# Mutating a minibinder against an NTF2 family protein

The target, a nuclear transport factor 2 (NTF2) family protein from Alphaproteobacteria, presents a helix lying beside an exposed β-strand. The site mixes small and branched hydrocarbon side chains with polar glutamines and backbone groups, so a partner must cover a greasy surface while satisfying the hydrogen-bonding groups it takes out of water.

Target sequence: MVDRITEAVAVAQVATAYTVATRNRDVAGLKQLFHENAVMSGYLGPDLMVGGPEPFYDHLSANEVSPDYQSALLSVEVTGMTACARVAESNLFGMSFVNDFHFVKTKDGWLITSKLFHADPPEGQS

Starting binder, 63 residues: MLSPRARRLLEVFRERGYEEVDREAPDGLYVSASDEIDRLMIIAIREGFAAILDGDDLRFVER

Computed backbone of the complex, before any changes:
Amino acid sequence: MVDRITEAVAVAQVATAYTVATRNRDVAGLKQLFHENAVMSGYLGPDLMVGGPEPFYDHLSANEVSPDYQSALLSVEVTGMTACARVAESNLFGMSFVNDFHFVKTKDGWLITSKLFHADPPEGQS
Amino acid sequence: MLSPRARRLLEVFRERGYEEVDREAPDGLYVSASDEIDRLMIIAIREGFAAILDGDDLRFVER
Repeated sequence: MVDRITEAVAVAQVATAYTVATRNRDVAGLKQLFHENAVMSGYLGPDLMVGGPEPFYDHLSANEVSPDYQSALLSVEVTGMTACARVAESNLFGMSFVNDFHFVKTKDGWLITSKLFHADPPEGQS
Repeated sequence: MLSPRARRLLEVFRERGYEEVDREAPDGLYVSASDEIDRLMIIAIREGFAAILDGDDLRFVER
């Protein structure tokens, strides 16, 4: 019992740290949360993105994040040394995202191994 | 008036010793930051709520 709650809390802390680092444009902080071989996948408009996190880091470094940025932690599930979490974000680069994260527990703690994202454009764009 | 799920969440919080909910409103339960906040988030998610962060504000909203 203790390890289930404790591990869910630890995963939630990593998911929350992702949102705080994103809000603050803290690329160095984000790099600490992602495994070195992590991937990010999803569509930005018509463009399929599958690969490492550097394009996200570059974009975050080049663009402001709205003071209206919000995030919502929607779920956390832990299975042994693996976990997933779903996080919604709004007002990020003029878009909203739903992110599905996968994690593995390492000797250094829980690390994100993948982010699968869906992006919605601002209202009125089509 | 709180929904049945919101009432259940408050009961679960109370059972865990958490007694500080800042405000009960139709749009959610507003909670002060505390050392227990990450545990409250997990509890709330398991009860079918989303945990919304907006700067220093945390609220739990039914999904």

All structures and binding outcomes here come from computation, not measurement. In the starting model, the binder's second helix lies across the target's helix and strand, and its third strand pairs with that target strand. Each mutant is made from the running best and compared with it.

## 1. Methionine in place of Ile42, tryptophan in place of Leu53

Binder Ile42, in the second helix, nestles among target Ala8, Val9, Ala12 and Val76, while binder Leu53, in the third strand, hydrogen-bonds backbone to backbone with target Ser71. Swapping in methionine and tryptophan is predicted to leave a weaker binder. The mutant has no reliable placement on the target. Either larger side chain could disturb the fit, and this mutant cannot separate them.

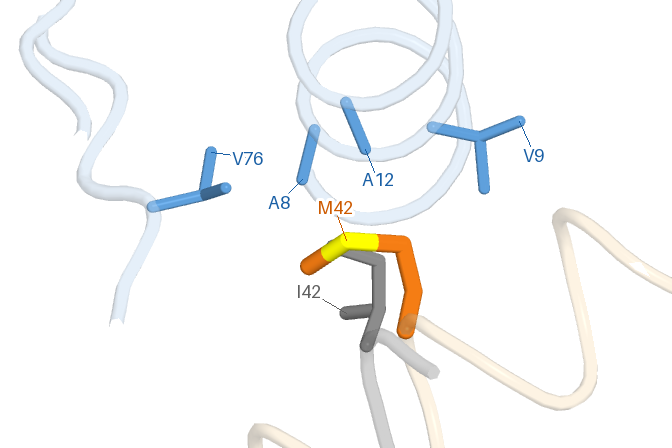
Methionine in place of binder Ile42 near target Ala8, Val9, Ala12 and Val76, with the old side chain gray, the new one orange and target residues blue. Only one of the repeated predictions is pictured each time, with dashes for its possible hydrogen bonds; the description keeps to bonds found in a majority of the models.

## 2. Leucine in place of Ile42

This mutation alters only the binder's contact with target Ala8, Val9, Ala12 and Val76. Against the running best, the leucine mutant is predicted to be far weaker. Its binding arrangement is uncertain. Leucine has the same size and greasiness as isoleucine but branches one carbon farther out, which suggests that this patch is sensitive to shape.

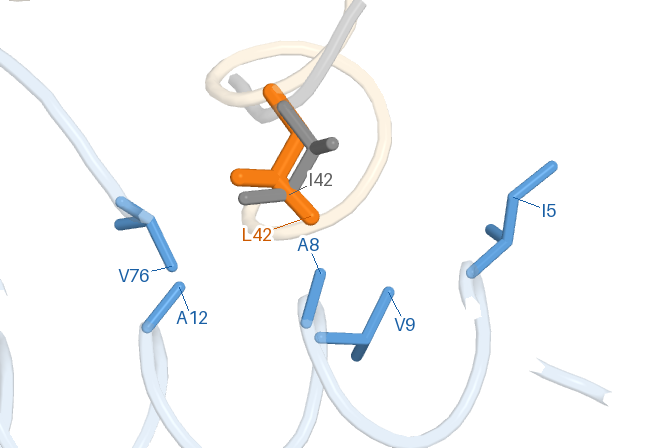
Leucine in place of binder Ile42, with target Ile5, Ala8, Val9, Ala12 and Val76.

## 3. Asparagine in place of Asp38

Binder Asp38, in the second helix, rests against target Gln13 and hydrogen-bonds to it. Modeling suggests that with asparagine the binder retains its affinity. Asn38 touches target Ala12 and Gln13 and hydrogen-bonds to Thr16 instead, while binder Arg39 gains contact with target Val9. The negative charge appears dispensable, but the mutation is not carried forward.

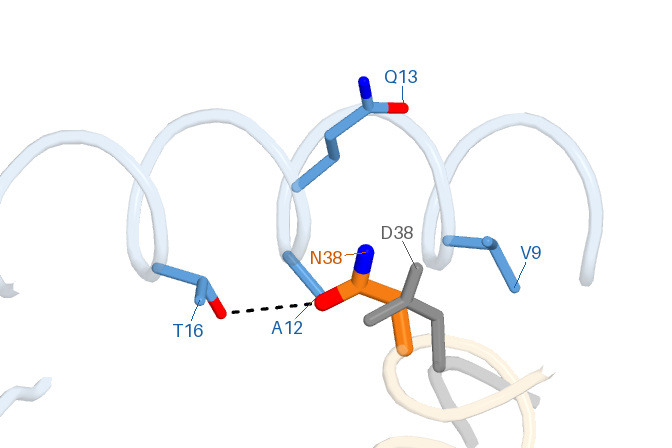
Asparagine in place of binder Asp38, with target Val9, Ala12, Gln13 and Thr16.

## 4. Isoleucine in place of Ala51

Binder Ala51, in the third strand, pairs through its backbone with target Leu73. Introducing isoleucine is expected to weaken binding. No dependable complex emerges. Isoleucine generally suits β-strands, so the likelier problem is a lack of room for its side chain.

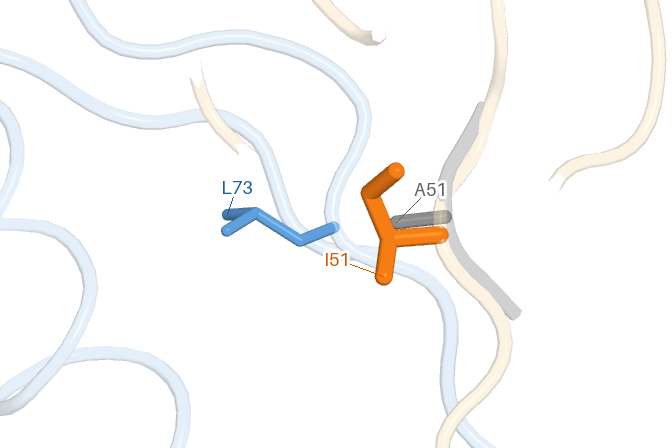
Isoleucine in place of binder Ala51, with target Leu73.

## 5. Valine in place of Ala51

Valine is a smaller enlargement of the binder alanine that pairs with target Leu73. Relative to the running best, predicted binding is weaker. The backbone hydrogen bond survives, but binder Met41 loses target Leu73, binder Ile42 loses target Ala12, and binder Asp54 loses its hydrogen bond to target Gln70. These scattered losses suggest that extra bulk here shifts the whole binder.

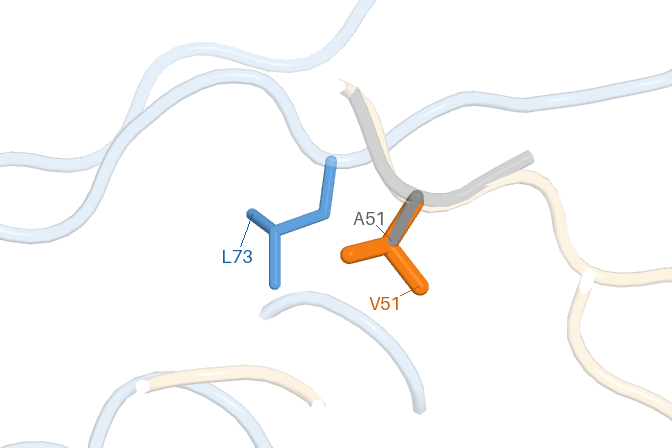
Valine in place of binder Ala51, with target Leu73.

## 6. Asparagine in place of Ala50

Binder Ala50, also in the third strand, only grazes target Leu73 and Leu74. Modeling indicates that with asparagine the binder loses much of its affinity. Its position on the target becomes uncertain. A polar amide beside these leucines may give up contact with water without finding a hydrogen-bond partner.

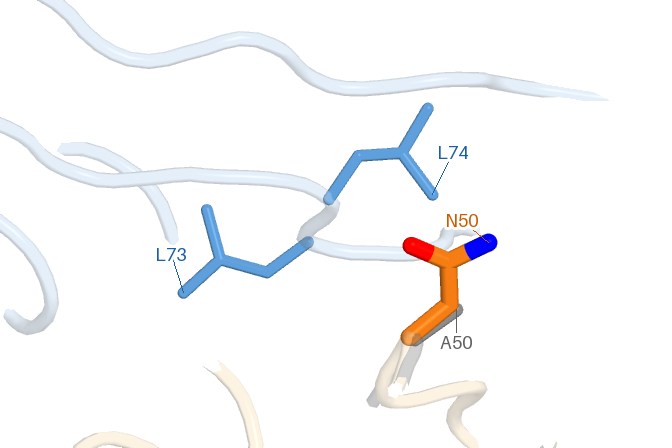
Asparagine in place of binder Ala50, overlaid on the earlier design's pose, with target Leu73 and Leu74.

## 7. Glutamate in place of Ile45

Binder Ile45 reaches from the second helix to target Leu73 and Ser75. Swapping in glutamate is predicted to leave a far weaker binder. The model settles on no trustworthy arrangement. The mutation probably both removes a hydrophobic contact and forces a charge against the target's leucine.

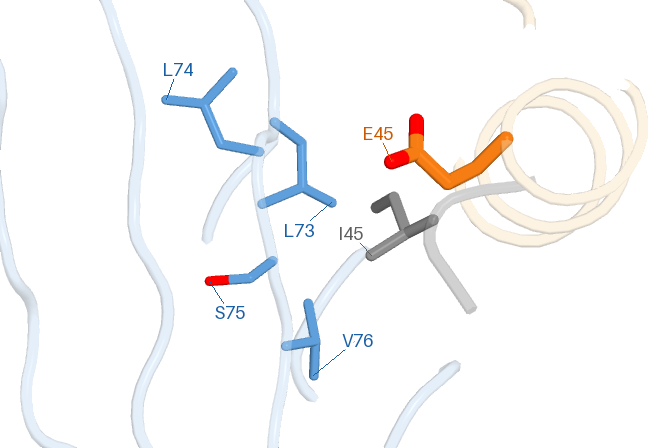
Glutamate in place of binder Ile45, with target Leu73, Leu74, Ser75 and Val76.

## 8. Methionine in place of Ile42

Methionine is now tested alone at the binder position facing target Ala8, Val9, Ala12 and Val76. Against the running best, this mutant is computed to bind far more weakly. It again lacks a reliable placement, so methionine is damaging without the tryptophan of mutant 1. Its flexible, unbranched chain probably fills the patch less well than compact isoleucine.

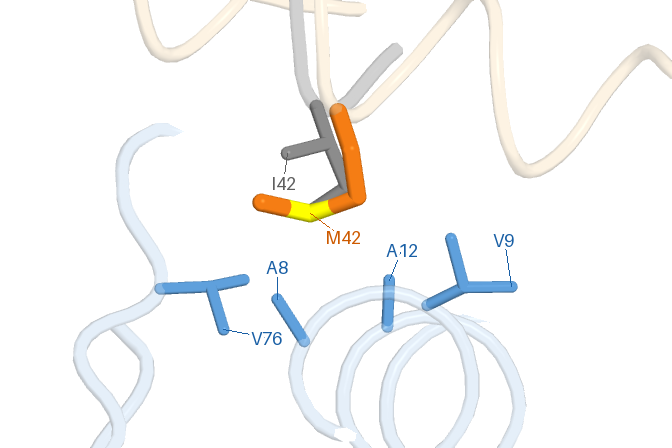
Methionine in place of binder Ile42, with target Ala8, Val9, Ala12 and Val76.

## 9. Valine in place of Ile52, isoleucine in place of Leu53

In the binder's third strand, Ile52 lightly brushes target Gln70, Ser71 and Ala72, and Leu53 pairs with the backbone of target Ser71. Modeling suggests that with both mutations the binder gains affinity, and this mutant becomes the running best. The new residues keep those same contacts, and binder Arg39 now meets target Val9. A β-branched residue at 53 may steady the strand, or the smaller one at 52 may let it settle, but neither can be credited alone.

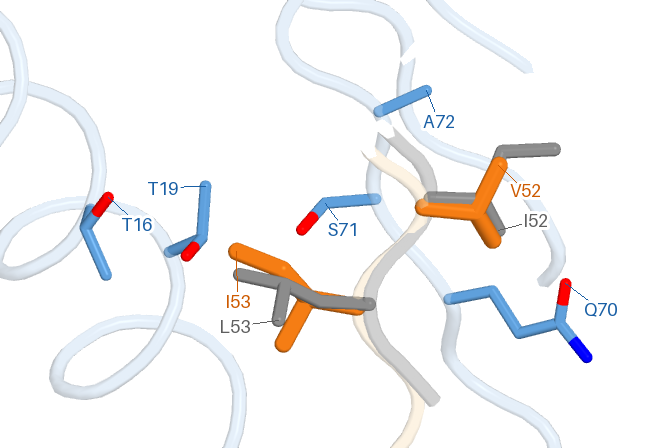
Valine in place of binder Ile52 and isoleucine in place of Leu53, with target Thr16, Thr19, Gln70, Ser71 and Ala72.

## 10. Proline in place of Ile42

In the new running best, binder Ile42 touches target Ile5 as well as Ala8, Val9, Ala12 and Val76. Introducing proline is expected to weaken binding greatly. No convincing complex is found. Proline cannot reach as far into the patch, and its missing backbone NH probably disrupts the helix at this point.

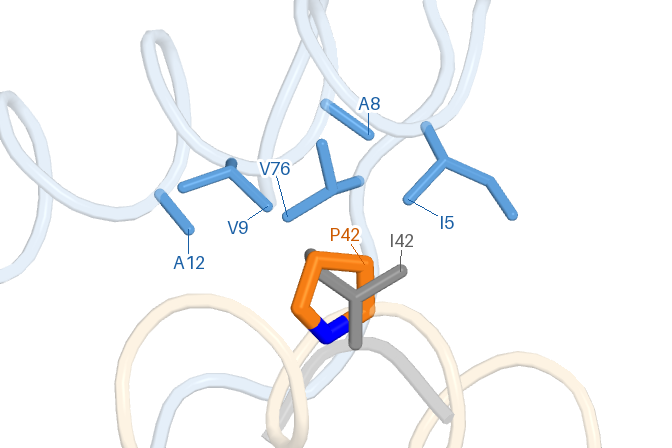
Proline in place of binder Ile42, with target Ile5, Ala8, Val9, Ala12 and Val76.

## 11. Leucine in place of Ile42

Leucine returns at the binder position spanning target Ile5, Ala8, Val9, Ala12 and Val76, now alongside Val52 and Ile53. Compared with the running best, predicted binding is weaker. This time the complex is defined: Leu42 keeps target Ala8, Val9 and Val76 but misses Ile5 and Ala12, and binder Arg39 loses target Val9. The reduced coverage supports the inference that the position of the branch matters.

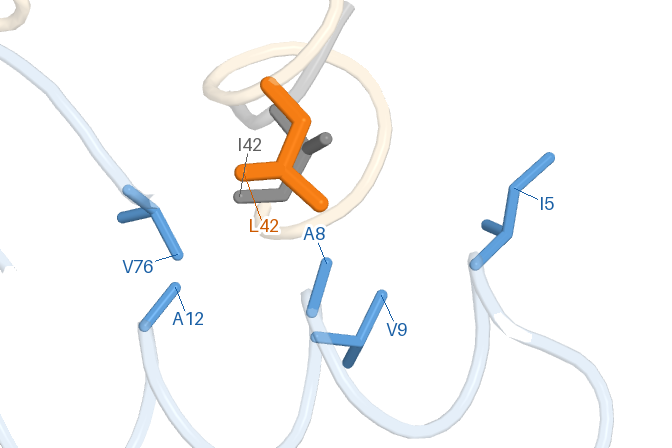
Leucine in place of binder Ile42, with target Ile5, Ala8, Val9, Ala12 and Val76.

## 12. Valine in place of Arg46

Binder Arg46, in the second helix, initially hydrogen-bonds to the backbone of target Val76, but in the running best it only skims target Ile5, Ala8 and Val76. Modeling indicates that with valine the binder loses affinity. Val46 makes no persistent target contact, binder Arg39 loses target Val9, and binder Ile42 loses target Ile5. Valine is a poor helix former and may unsettle the helix carrying those residues.

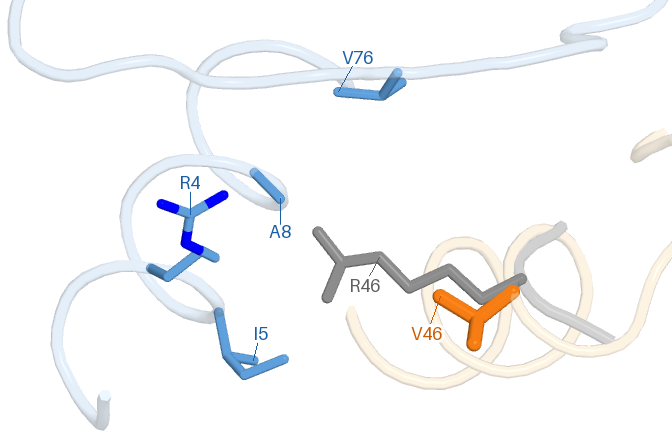
Valine in place of binder Arg46, with target Arg4, Ile5, Ala8 and Val76.

## 13. Aspartate in place of Arg39

Binder Arg39, in the second helix, lies against target Val9. Swapping in aspartate is predicted to leave an about equally good binder, so the running best stands. The shorter Asp39 makes only glancing contact with that valine. Neither close contact nor positive charge seems essential here.

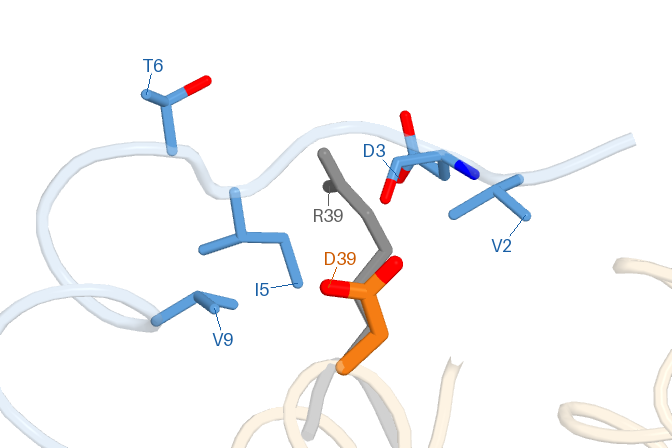
Aspartate in place of binder Arg39, with target Val2, Asp3, Ile5, Thr6 and Val9.

## 14. Proline in place of Asp38

Binder Asp38 still touches and hydrogen-bonds to target Gln13. Against the running best, the proline mutant is predicted to be stronger, and it is carried forward. Pro38 rests on that glutamine without a hydrogen bond. Its ring may stiffen this earlier part of the helix while supplying a nonpolar contact. Charge removal alone is an unlikely explanation, since asparagine makes little difference in mutant 3.

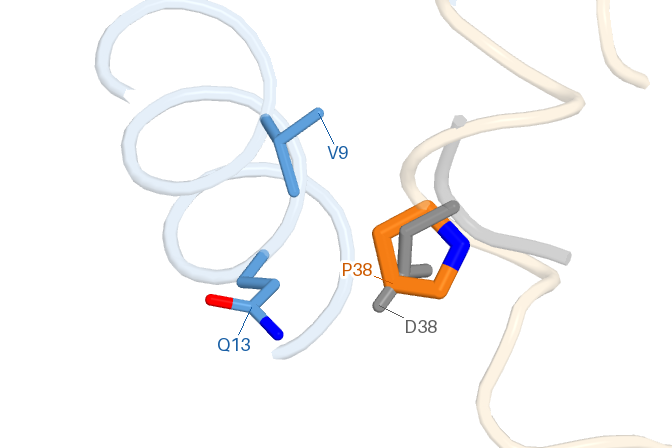
Proline in place of binder Asp38, with target Val9 and Gln13.

## 15. Methionine in place of Ala50

Binder Ala50 now makes marginal contact with target Ala72, Leu73 and Leu74. Modeling suggests that with methionine the binder gains affinity, making this the running best. Met50 lies against target Leu74. A long nonpolar side chain probably covers leucine surface that alanine cannot reach and that polar asparagine suits poorly.

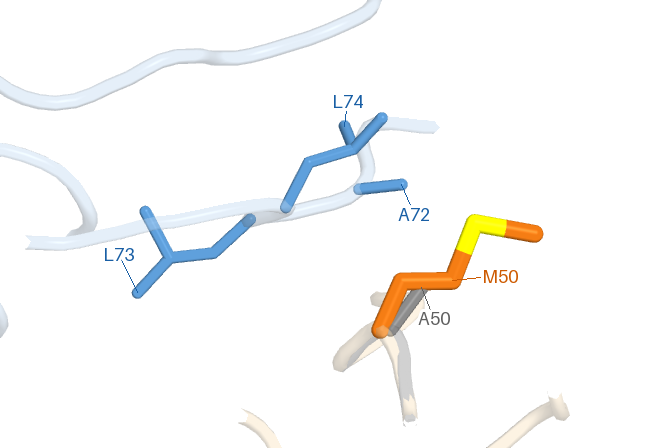
Methionine in place of binder Ala50, with target Ala72, Leu73 and Leu74.

## 16. Valine in place of Ile45, glutamate in place of Arg46

Binder Ile45 now contacts target Leu73 and Leu74, while binder Arg46 grazes target Asp3, Ile5 and Ala8. Swapping in both residues is expected to leave binding about the same, and they are not kept. Val45 holds both leucines and adds target Ser75, Glu46 just brushes target Ile5, and binder Met41 regains target Leu73. Valine apparently preserves the hydrophobic contact that glutamate at 45 cannot provide.

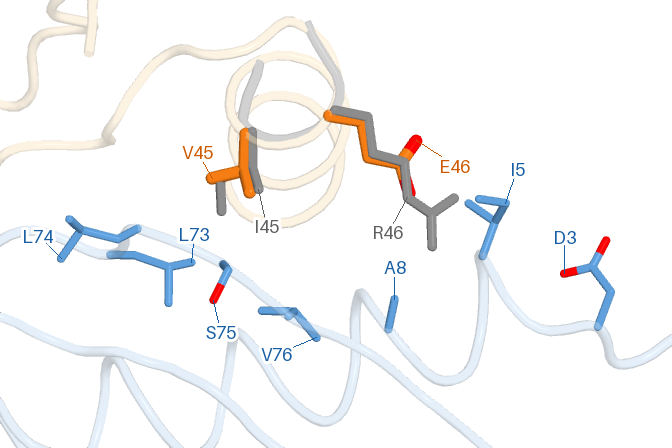
Valine in place of binder Ile45 and glutamate in place of Arg46, with target Asp3, Ile5, Ala8, Leu73, Leu74, Ser75 and Val76.

## 17. Glutamate in place of Arg46

This mutant isolates the charge reversal at the binder position bordering target Asp3, Ile5 and Ala8. Relative to the running best, predicted binding is equivalent, and arginine stays. Glu46 only skims target Ile5. Arginine and glutamate are both long, polar and comfortable in helices, which may explain why either serves where valine falls short.

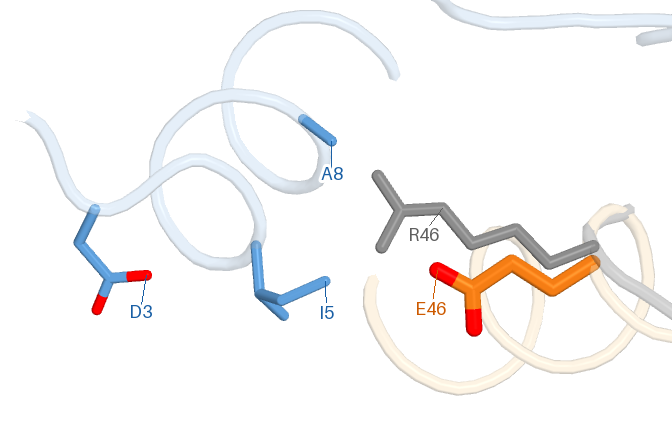
Glutamate in place of binder Arg46, with target Asp3, Ile5 and Ala8.

## 18. Glutamate in place of Arg39

Binder Arg39 continues to lean on target Val9. Modeling indicates that with glutamate the binder loses much of its affinity. Glu39 still touches that valine, so the contacts do not explain the loss. Nor is negative charge a sufficient explanation, because aspartate is tolerated in mutant 13, although that design lacks Pro38 and Met50.

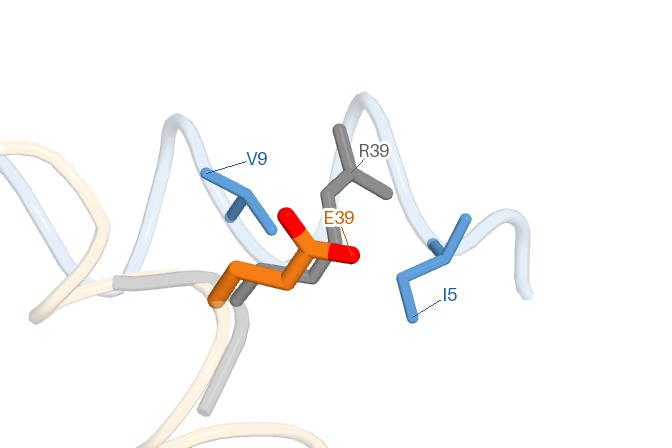
Glutamate in place of binder Arg39, with target Ile5 and Val9.

## 19. Phenylalanine in place of Tyr18

Binder Tyr18 sits in a loop and has no lasting contact with the target. Introducing phenylalanine is predicted to leave a weaker binder. Phe18 also stays clear of the target, so the interface offers no explanation. The lost hydroxyl may help support the binder's own fold.

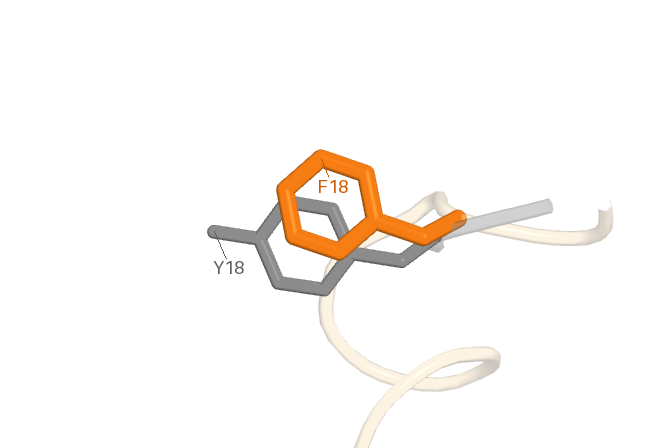
Phenylalanine in place of binder Tyr18, with no target residue close enough to be drawn.

## The final design and what the target favors

Mutant 15 is the overall best, carrying Pro38, Met50, Val52 and Ile53. It is predicted to bind far more strongly than the starting design, and its interface is modeled with confidence.

Final sequence: MLSPRARRLLEVFRERGYEEVDREAPDGLYVSASDEIPRLMIIAIREGFMAVIDGDDLRFVER

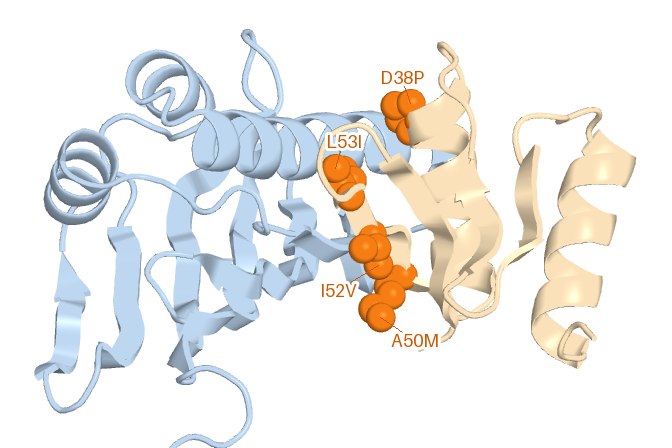
The final complex, with the target pale blue, the binder pale orange and side chains that differ from the start as orange spheres.

On the binder's helix, the predictions favor isoleucine at 42 to cover target Ile5, Ala8, Val9, Ala12 and Val76, and a branched hydrophobic residue at 45 against target Leu73 and Leu74. Proline suits binder position 38, beside target Gln13. Arginine is a sound choice at 39, over target Val9, while the peripheral position 46 accepts arginine or glutamate.

On the binder's strand, they favor methionine at 50 against target Leu74, a small alanine at 51 paired with target Leu73, and Val52 together with Ile53, whose backbone pairs with target Ser71. Binder Asp54 and Arg63 add hydrogen bonds to target Gln70 and the Leu74 backbone, respectively, though neither is tested by mutation.

The predictions disfavor leucine, methionine or proline at binder position 42, added bulk at 51, and polar groups facing the target's leucines, such as glutamate at 45 or asparagine at 50. Valine at 46, glutamate at 39 and phenylalanine at 18 are also best avoided, although the reasons are less certain.